Student: The target is RNA 2',3'-cyclic phosphodiesterase from Candidatus Parvarchaeota.
Target sequence: MKRLFIALEIPEKEKEVLNKVSNEIAKSLHGTFVDKDKMHVTVRFLGDTSIEEERIKNAIETINEGFRREIKIQGLDAFYRDGSPSVLFFRVATDLSDVNLTLSKLLGIKAEKDFHPHVTVCRLKEENNVESIKEKYSDFSLSFTSKGLALFDSDFKSYRRIIGP
Starting binder: RRRRRRERRLLLIFILFKLVRFFRRRRSNSSSGFDEFLDEAEESFSGVFSDEGFYLFARFFIRAQNLAANGTSPEEILRIILRELLQELER

In silico complex, binder last:
Amino acid sequence: MKRLFIALEIPEKEKEVLNKVSNEIAKSLHGTFVDKDKMHVTVRFLGDTSIEEERIKNAIETINEGFRREIKIQGLDAFYRDGSPSVLFFRVATDLSDVNLTLSKLLGIKAEKDFHPHVTVCRLKEENNVESIKEKYSDFSLSFTSKGLALFDSDFKSYRRIIGP
Amino acid sequence: RRRRRRERRLLLIFILFKLVRFFRRRRSNSSSGFDEFLDEAEESFSGVFSDEGFYLFARFFIRAQNLAANGTSPEEILRIILRELLQELER
């Protein structure tokens, strides 16, 4: 069973910066922290899709042709479940909705309603106070240039890169 | 060969026309208009050109959007896109 997703890769230097911040956060929060090597900006989750691999390849290559976009990471935010923070993430300030929508059209799938690009820091249990962490890192910023989309297959242990720039 | 070149010229002109209209009417960085624009473009290309036509449109749309995201003015974007479309015509 495949767990496919399409994402922007983060260069190694920038992952090291993000990981240092994550390690500092880990001193004051309890959760499941994302390994440095798994940090990415998901553009579209596909899962165990019936979309032909050639169609996925063509869509990615179409978008990647000469792709160059500055990706700005700015601060932290959280997704909430039942009023409690469930995922802490670095905010991606760069608008990627054009990429998400164009990709969806090229793949023949419905547009995502709640596309919020981000870089996951950790998954949280209840009883965490993320508000002080969000405030502490509100001025954190980091930029990198993306060369486009990559396709990954996710198993429990690693992400396998299938297609990319 | 003659028919395919004519179709390619019409496709490139149509792409340019759609992009010129989009960037002349573009609101400042609102993502809410992309879905409607892309739906209308997809319908237009499917009715007149093959799926490959929409792929070529999508390539130029994203290229133009990358230039916009990197701070390039709409007028300069259109000049760059026109130059690149003319290069495609010669291939």
């Amino acid at each position: 069973m495949k767990r496919l997703f399409i994402a922007l890769e983060i260069p190694e230097k920038e992952k090291e910066v993000l990981n240092k911040v994550s390690n500092e956060i880990a001193k004051s929060l309890h959760g499941t922290f994302v390994d440095k090597d798994k940090m990415h900006v998901t553009v579209r989750f596909l899962g165990d899709t019936s979309i032909e691999e050639e169609r996925i390849k063509n869509a990615i290559e179409t978008i990647n042709e000469g792709f160059r976009r500055e990706i700005k990471i700015q601060g932290l935010d959280a997704f909430y479940r039942d009023g409690s923070p469930s995922v802490l993430f670095f905010r991606v300030a760069t608008d990627l909705s054009d990429v998400n929508l164009t990709l969806s059209k090229l793949l023949g799938i419905k547009a995502e309603k709640d596309f919020h690009p981000h870089v996951t820091v950790c998954r949280l249990k209840e009883e965490n106070n993320v508000e002080s962490i969000k405030e502490k890192y509100s001025d954190f910023s980091l930029s990198f240039t993306s060369k486009g989309l990559a396709l990954f297959d996710s198993d429990f242990k690693s992400y396998r890169r299938i297609i990319g720039p | 060969r003659r028919r395919r070149r004519r179709e390619r010229r019409l496709l490139l002109i149509f792409i340019l026309f759609k992009l010129v209209r989009f960037f002349r009417r573009r609101r400042s960085n609102s993502s809410s208009g992309f879905d409607e624009f892309l739906d209308e473009a997809e319908e237009s290309f499917s009715g007149v050109f093959s799926d490959e036509g929409f792929y070529l449109f999508a390539r130029f749309f994203i290229r133009a959007q990358n230039l916009a995201a990197n701070g390039t003015s709409p007028e300069e974007i259109l000049r760059i896109i026109l130059r690149e479309l003319l290069q495609e015509l010669e291939r």

Tutor: Every structure and binding outcome we discuss is a computed prediction rather than a measurement.

Student: What does the first swap, R59E, do to the binder?

Tutor: It brings a large predicted loss. R59, on binder helix 3, lies against the target's E65. Glutamate puts a like charge there, so repulsion is the likely cause. The binder's Q65 also loses its hydrogen bond to target D98.

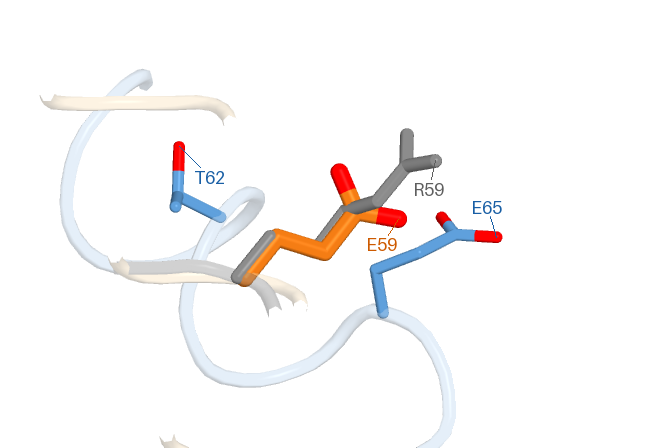
R59E beside target T62 and E65, with the old side chain gray, the new one orange and target residues blue. Here and below, any dashes link polar atoms that lie close in one sampled model; the text goes by what most predictions agree on, which may be fewer bonds.

Student: What about E42A, on helix 2?

Tutor: The prediction hardly moves. Alanine gives up the salt bridge to target K105, but the binder's D35 forms one instead, which may compensate. The starting design remains the running best.

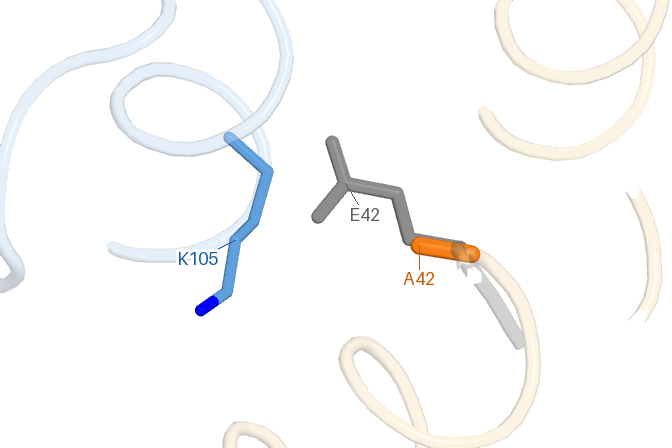
E42A with target K105.

Student: And Y55R with A69Q?

Tutor: That pair comes out ahead in the prediction and becomes the running best. On helix 3, Y55 touches target N58, T62 and L106 and hydrogen-bonds to the L106 backbone; arginine keeps only a contact with L106. Glutamine retains alanine's contact with target R69 and reaches far enough to hydrogen-bond to the target's D95 backbone, though the binder's Q65 loses its bond to D98. The new bond may help, but neither swap can be credited separately.

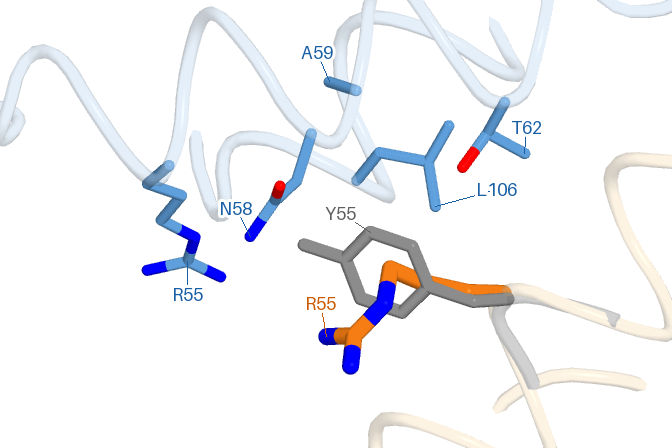
Y55R with the target's R55, N58, A59, T62 and L106.

Student: How does E90R fare?

Tutor: It ranks about level and is not kept. Neither side chain makes lasting contact with the target from this spot on helix 4, which probably explains why reversing the charge matters so little.

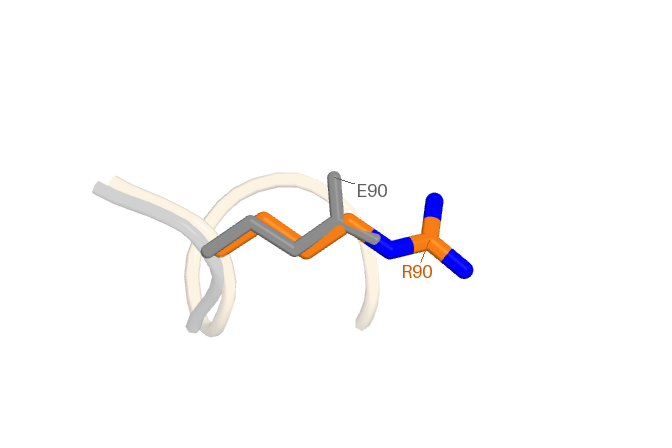
E90R, with no target residue near enough to draw.

Student: Suppose we combine F54I and N66H.

Tutor: The modelled interface deteriorates sharply. In the running best, helix 3 rests F54 against target K105 and L106, while N66 touches target F67 and hydrogen-bonds to R69. After the swaps, the binder cannot be placed reliably, so there are no new contacts to interpret.

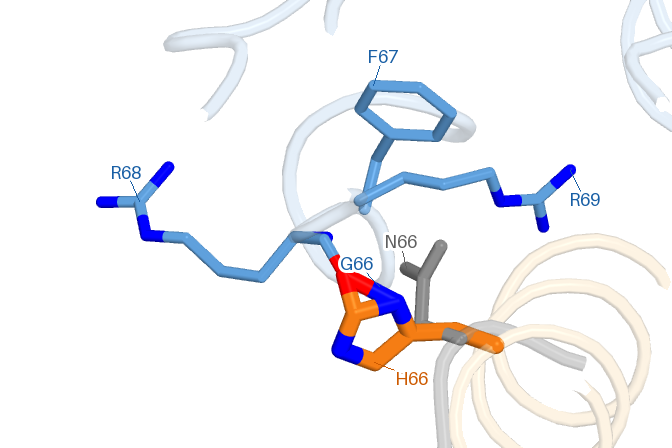
N66H with target G66, F67, R68 and R69.

Student: What happens with F61Y?

Tutor: It is expected to hurt badly. F61, on helix 3, sits against target D98, whereas tyrosine only grazes T102. The binder's F34 picks up target L101, but its R55 lets go of L106. Perhaps the added hydroxyl is hard to accommodate here.

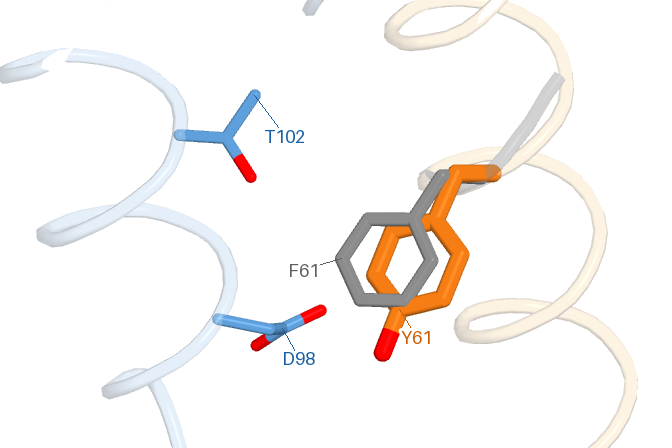
F61Y with target D98 and T102.

Student: How about E42Q with F54E?

Tutor: This round ranks far worse. Neutral Q42 loses the salt bridge to target K105, and E54 touches L106 but not K105. The binder's R55 and F61 also lose their contacts. Since E42A is tolerated, I suspect the charge replacing a hydrophobic ring beside leucine, though this round doesn't isolate it.

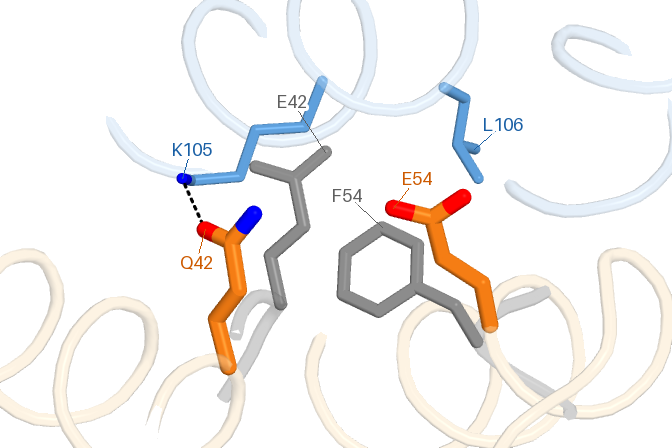
F54E and E42Q with target K105 and L106.

Student: What does S31R do?

Tutor: It gives a predicted gain and joins the running best. Serine, on helix 2, only brushes target D95 and S97. Arginine lies along S97 and L101 and hydrogen-bonds to N100 and the backbone of E112. Its long chain and hydrogen-bond-donating tip seem to reach partners that serine cannot.

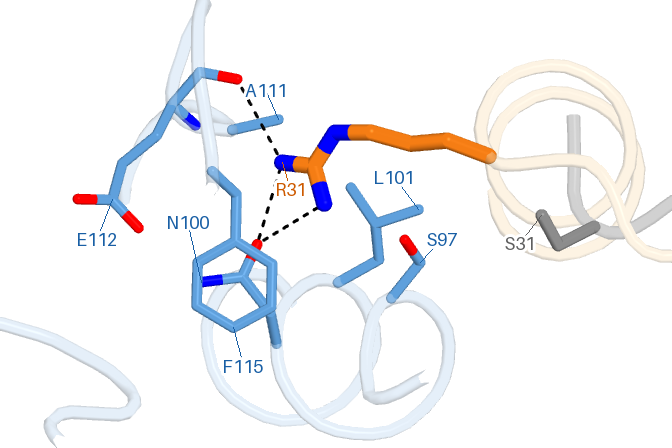
S31R, with the old binder laid onto the new pose, beside target S97, N100, L101, A111, E112 and F115.

Student: And N29I, F34H and D35E together?

Tutor: The modelled interface is neither better nor worse, so none is kept. Binder loop position 29 skims target D95 either way. On helix 2, H34 keeps phenylalanine's contact with D98 but drops S97, and E35 touches L101 as aspartate does. These positions look fairly tolerant, although opposing effects could cancel.

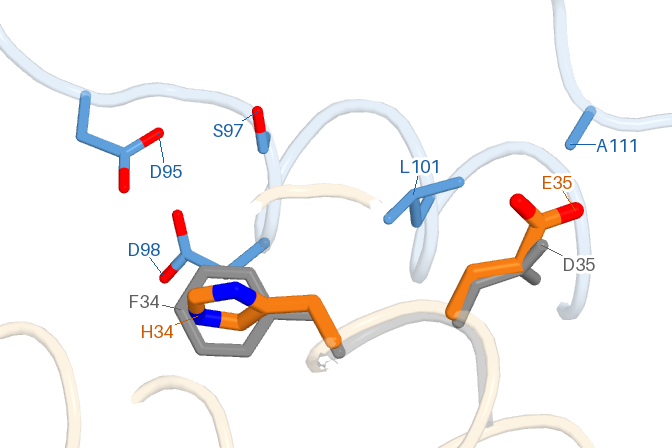
F34H and D35E with target D95, S97, D98, L101 and A111.

Student: What if F54I is paired with F61Y?

Tutor: The design falls far behind in the prediction. I54 only brushes target L106, and Y61 only brushes D98 and T102, so both phenylalanine contacts fade. The binder's R31 also loses S97, N100 and L101. A new salt bridge from binder R59 to target E65 apparently cannot make up for that.

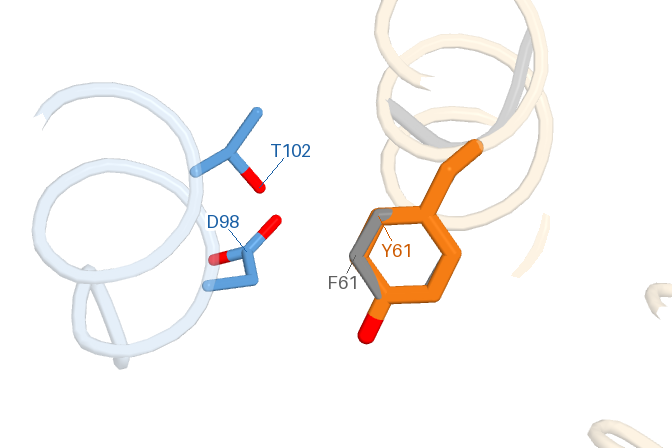
F61Y with target D98 and T102.

Student: And F61Y with N66S?

Tutor: The predicted loss is large. Y61 holds on to target D98 this time. S66 keeps the hydrogen bond to R69 and trades F67 for R68, bonding to its backbone, while binder I62 and R63 gain target G66. These contacts don't explain the loss, but F61Y also hurts alone, making it the suspect.

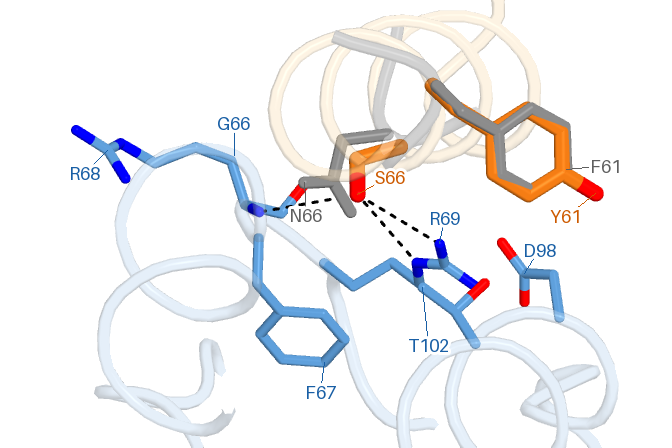
N66S and F61Y with target G66, F67, R68, R69, D98 and T102.

Student: What does F54I do by itself?

Tutor: It ranks much worse. Isoleucine loses target K105 and scarcely reaches L106. Binder F34 gains L101, but R31 loses N100 and L101, and R55 loses L106. Being hydrophobic seems insufficient: the broad, flat ring probably covers this patch in a way a shorter, branched chain cannot.

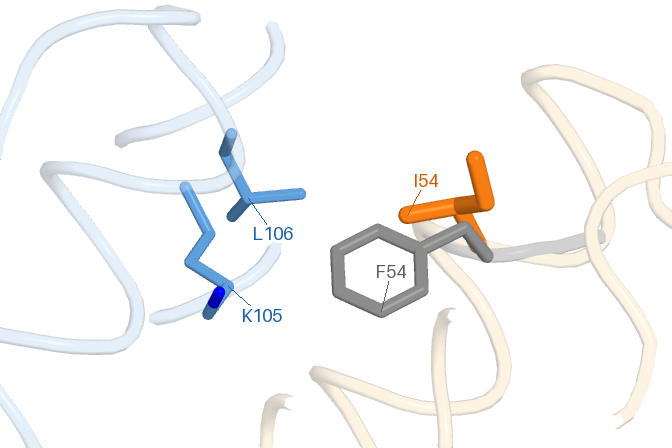
F54I with target K105 and L106.

Student: How does it go with D35E, F54I and N66S?

Tutor: The combination is expected to hurt. E35 stays against target L101, and I54 again just skims L106. S66 gives up F67 but hydrogen-bonds to R69 and the G66 and R68 backbones. Binder R55 shifts from L106 to T62, and R59 bridges to E65. These additions may explain why the loss is milder than with F54I alone.

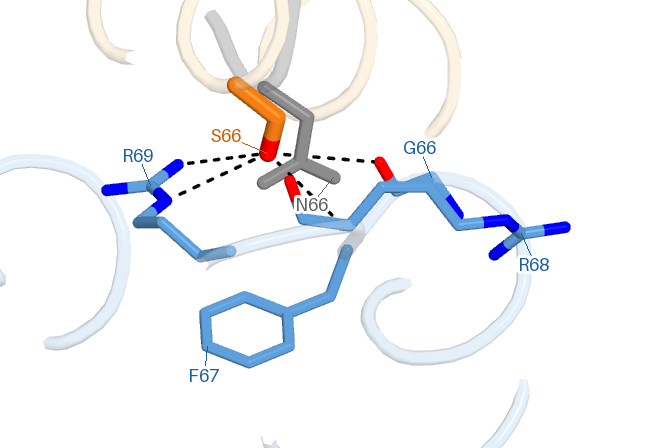
N66S with target G66, F67, R68 and R69.

Student: What about R4S, D35E and F45M?

Tutor: The modelled interface improves, and all three enter the running best. Position 4 on helix 1 and position 45 on helix 2 have no lasting target contact before or after, and E35 touches L101 just as D35 does. The contacts don't account for the gain, and no single swap can claim it.

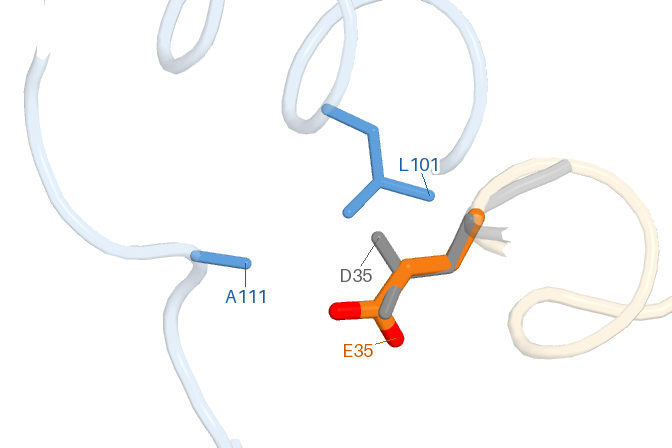
D35E with target L101 and A111.

Student: And F54M with A58G?

Tutor: They come out behind in the prediction and are dropped. M54 only lightly meets target K105 and L106. On the same helix, G58 loses alanine's contact with L106 and just grazes T62 and T102. Binder R59 gains a salt bridge to E65, but both swaps thin the cover over L106, and glycine may also loosen the helix.

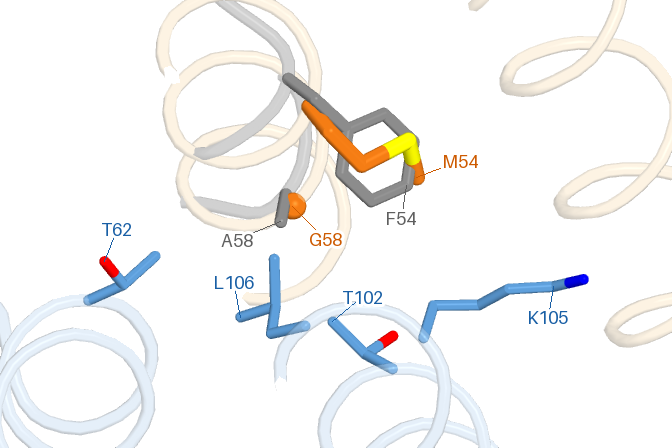
F54M and A58G with target T62, T102, K105 and L106.

Student: Which design is best overall?

Tutor: The one carrying R4S, S31R, D35E, F45M, Y55R and A69Q. It ranks far better than the start, with a confidently predicted interface.
Final binder: RRRSRRERRLLLIFILFKLVRFFRRRRSNSRSGFEEFLDEAEESMSGVFSDEGFRLFARFFIRAQNLAQNGTSPEEILRIILRELLQELER

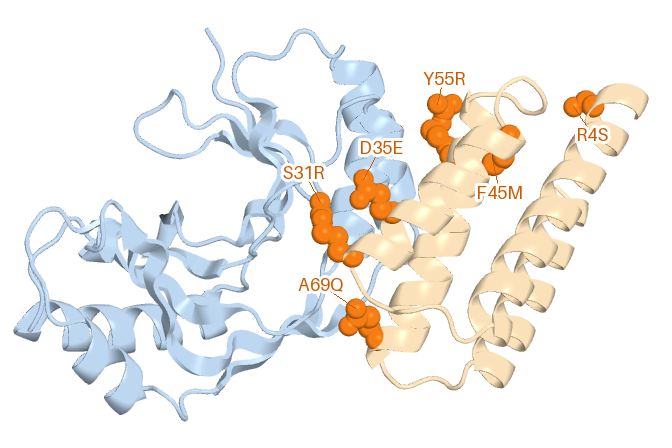
The final complex, with the target pale blue, the binder pale orange and side chains that differ from the start as orange spheres.

Student: So what does this target want from a binder?

Tutor: The predictions favor binder helices 2 and 3 covering the target helix that includes S97 through L106. They favor phenylalanine at binder position 54, against K105 and L106, and at 61, against D98. Hydrophobic L38, A58 and I62 fill out that surface, though none is varied alone.

Around it, they favor a long hydrogen-bond donor, arginine, at 31, reaching target N100 and E112. Binder R55 and Q69 are favored as a pair, and N66 supplies a hydrogen bond to target R69. Acidic D39 and E42 complement target K105, although E42 looks dispensable.

They argue against an acid at 59 facing target E65, where arginine does far better, and against tyrosine at 61. They also argue against giving up the ring at 54: isoleucine ranks worse alone, and glutamate and methionine do so alongside other swaps.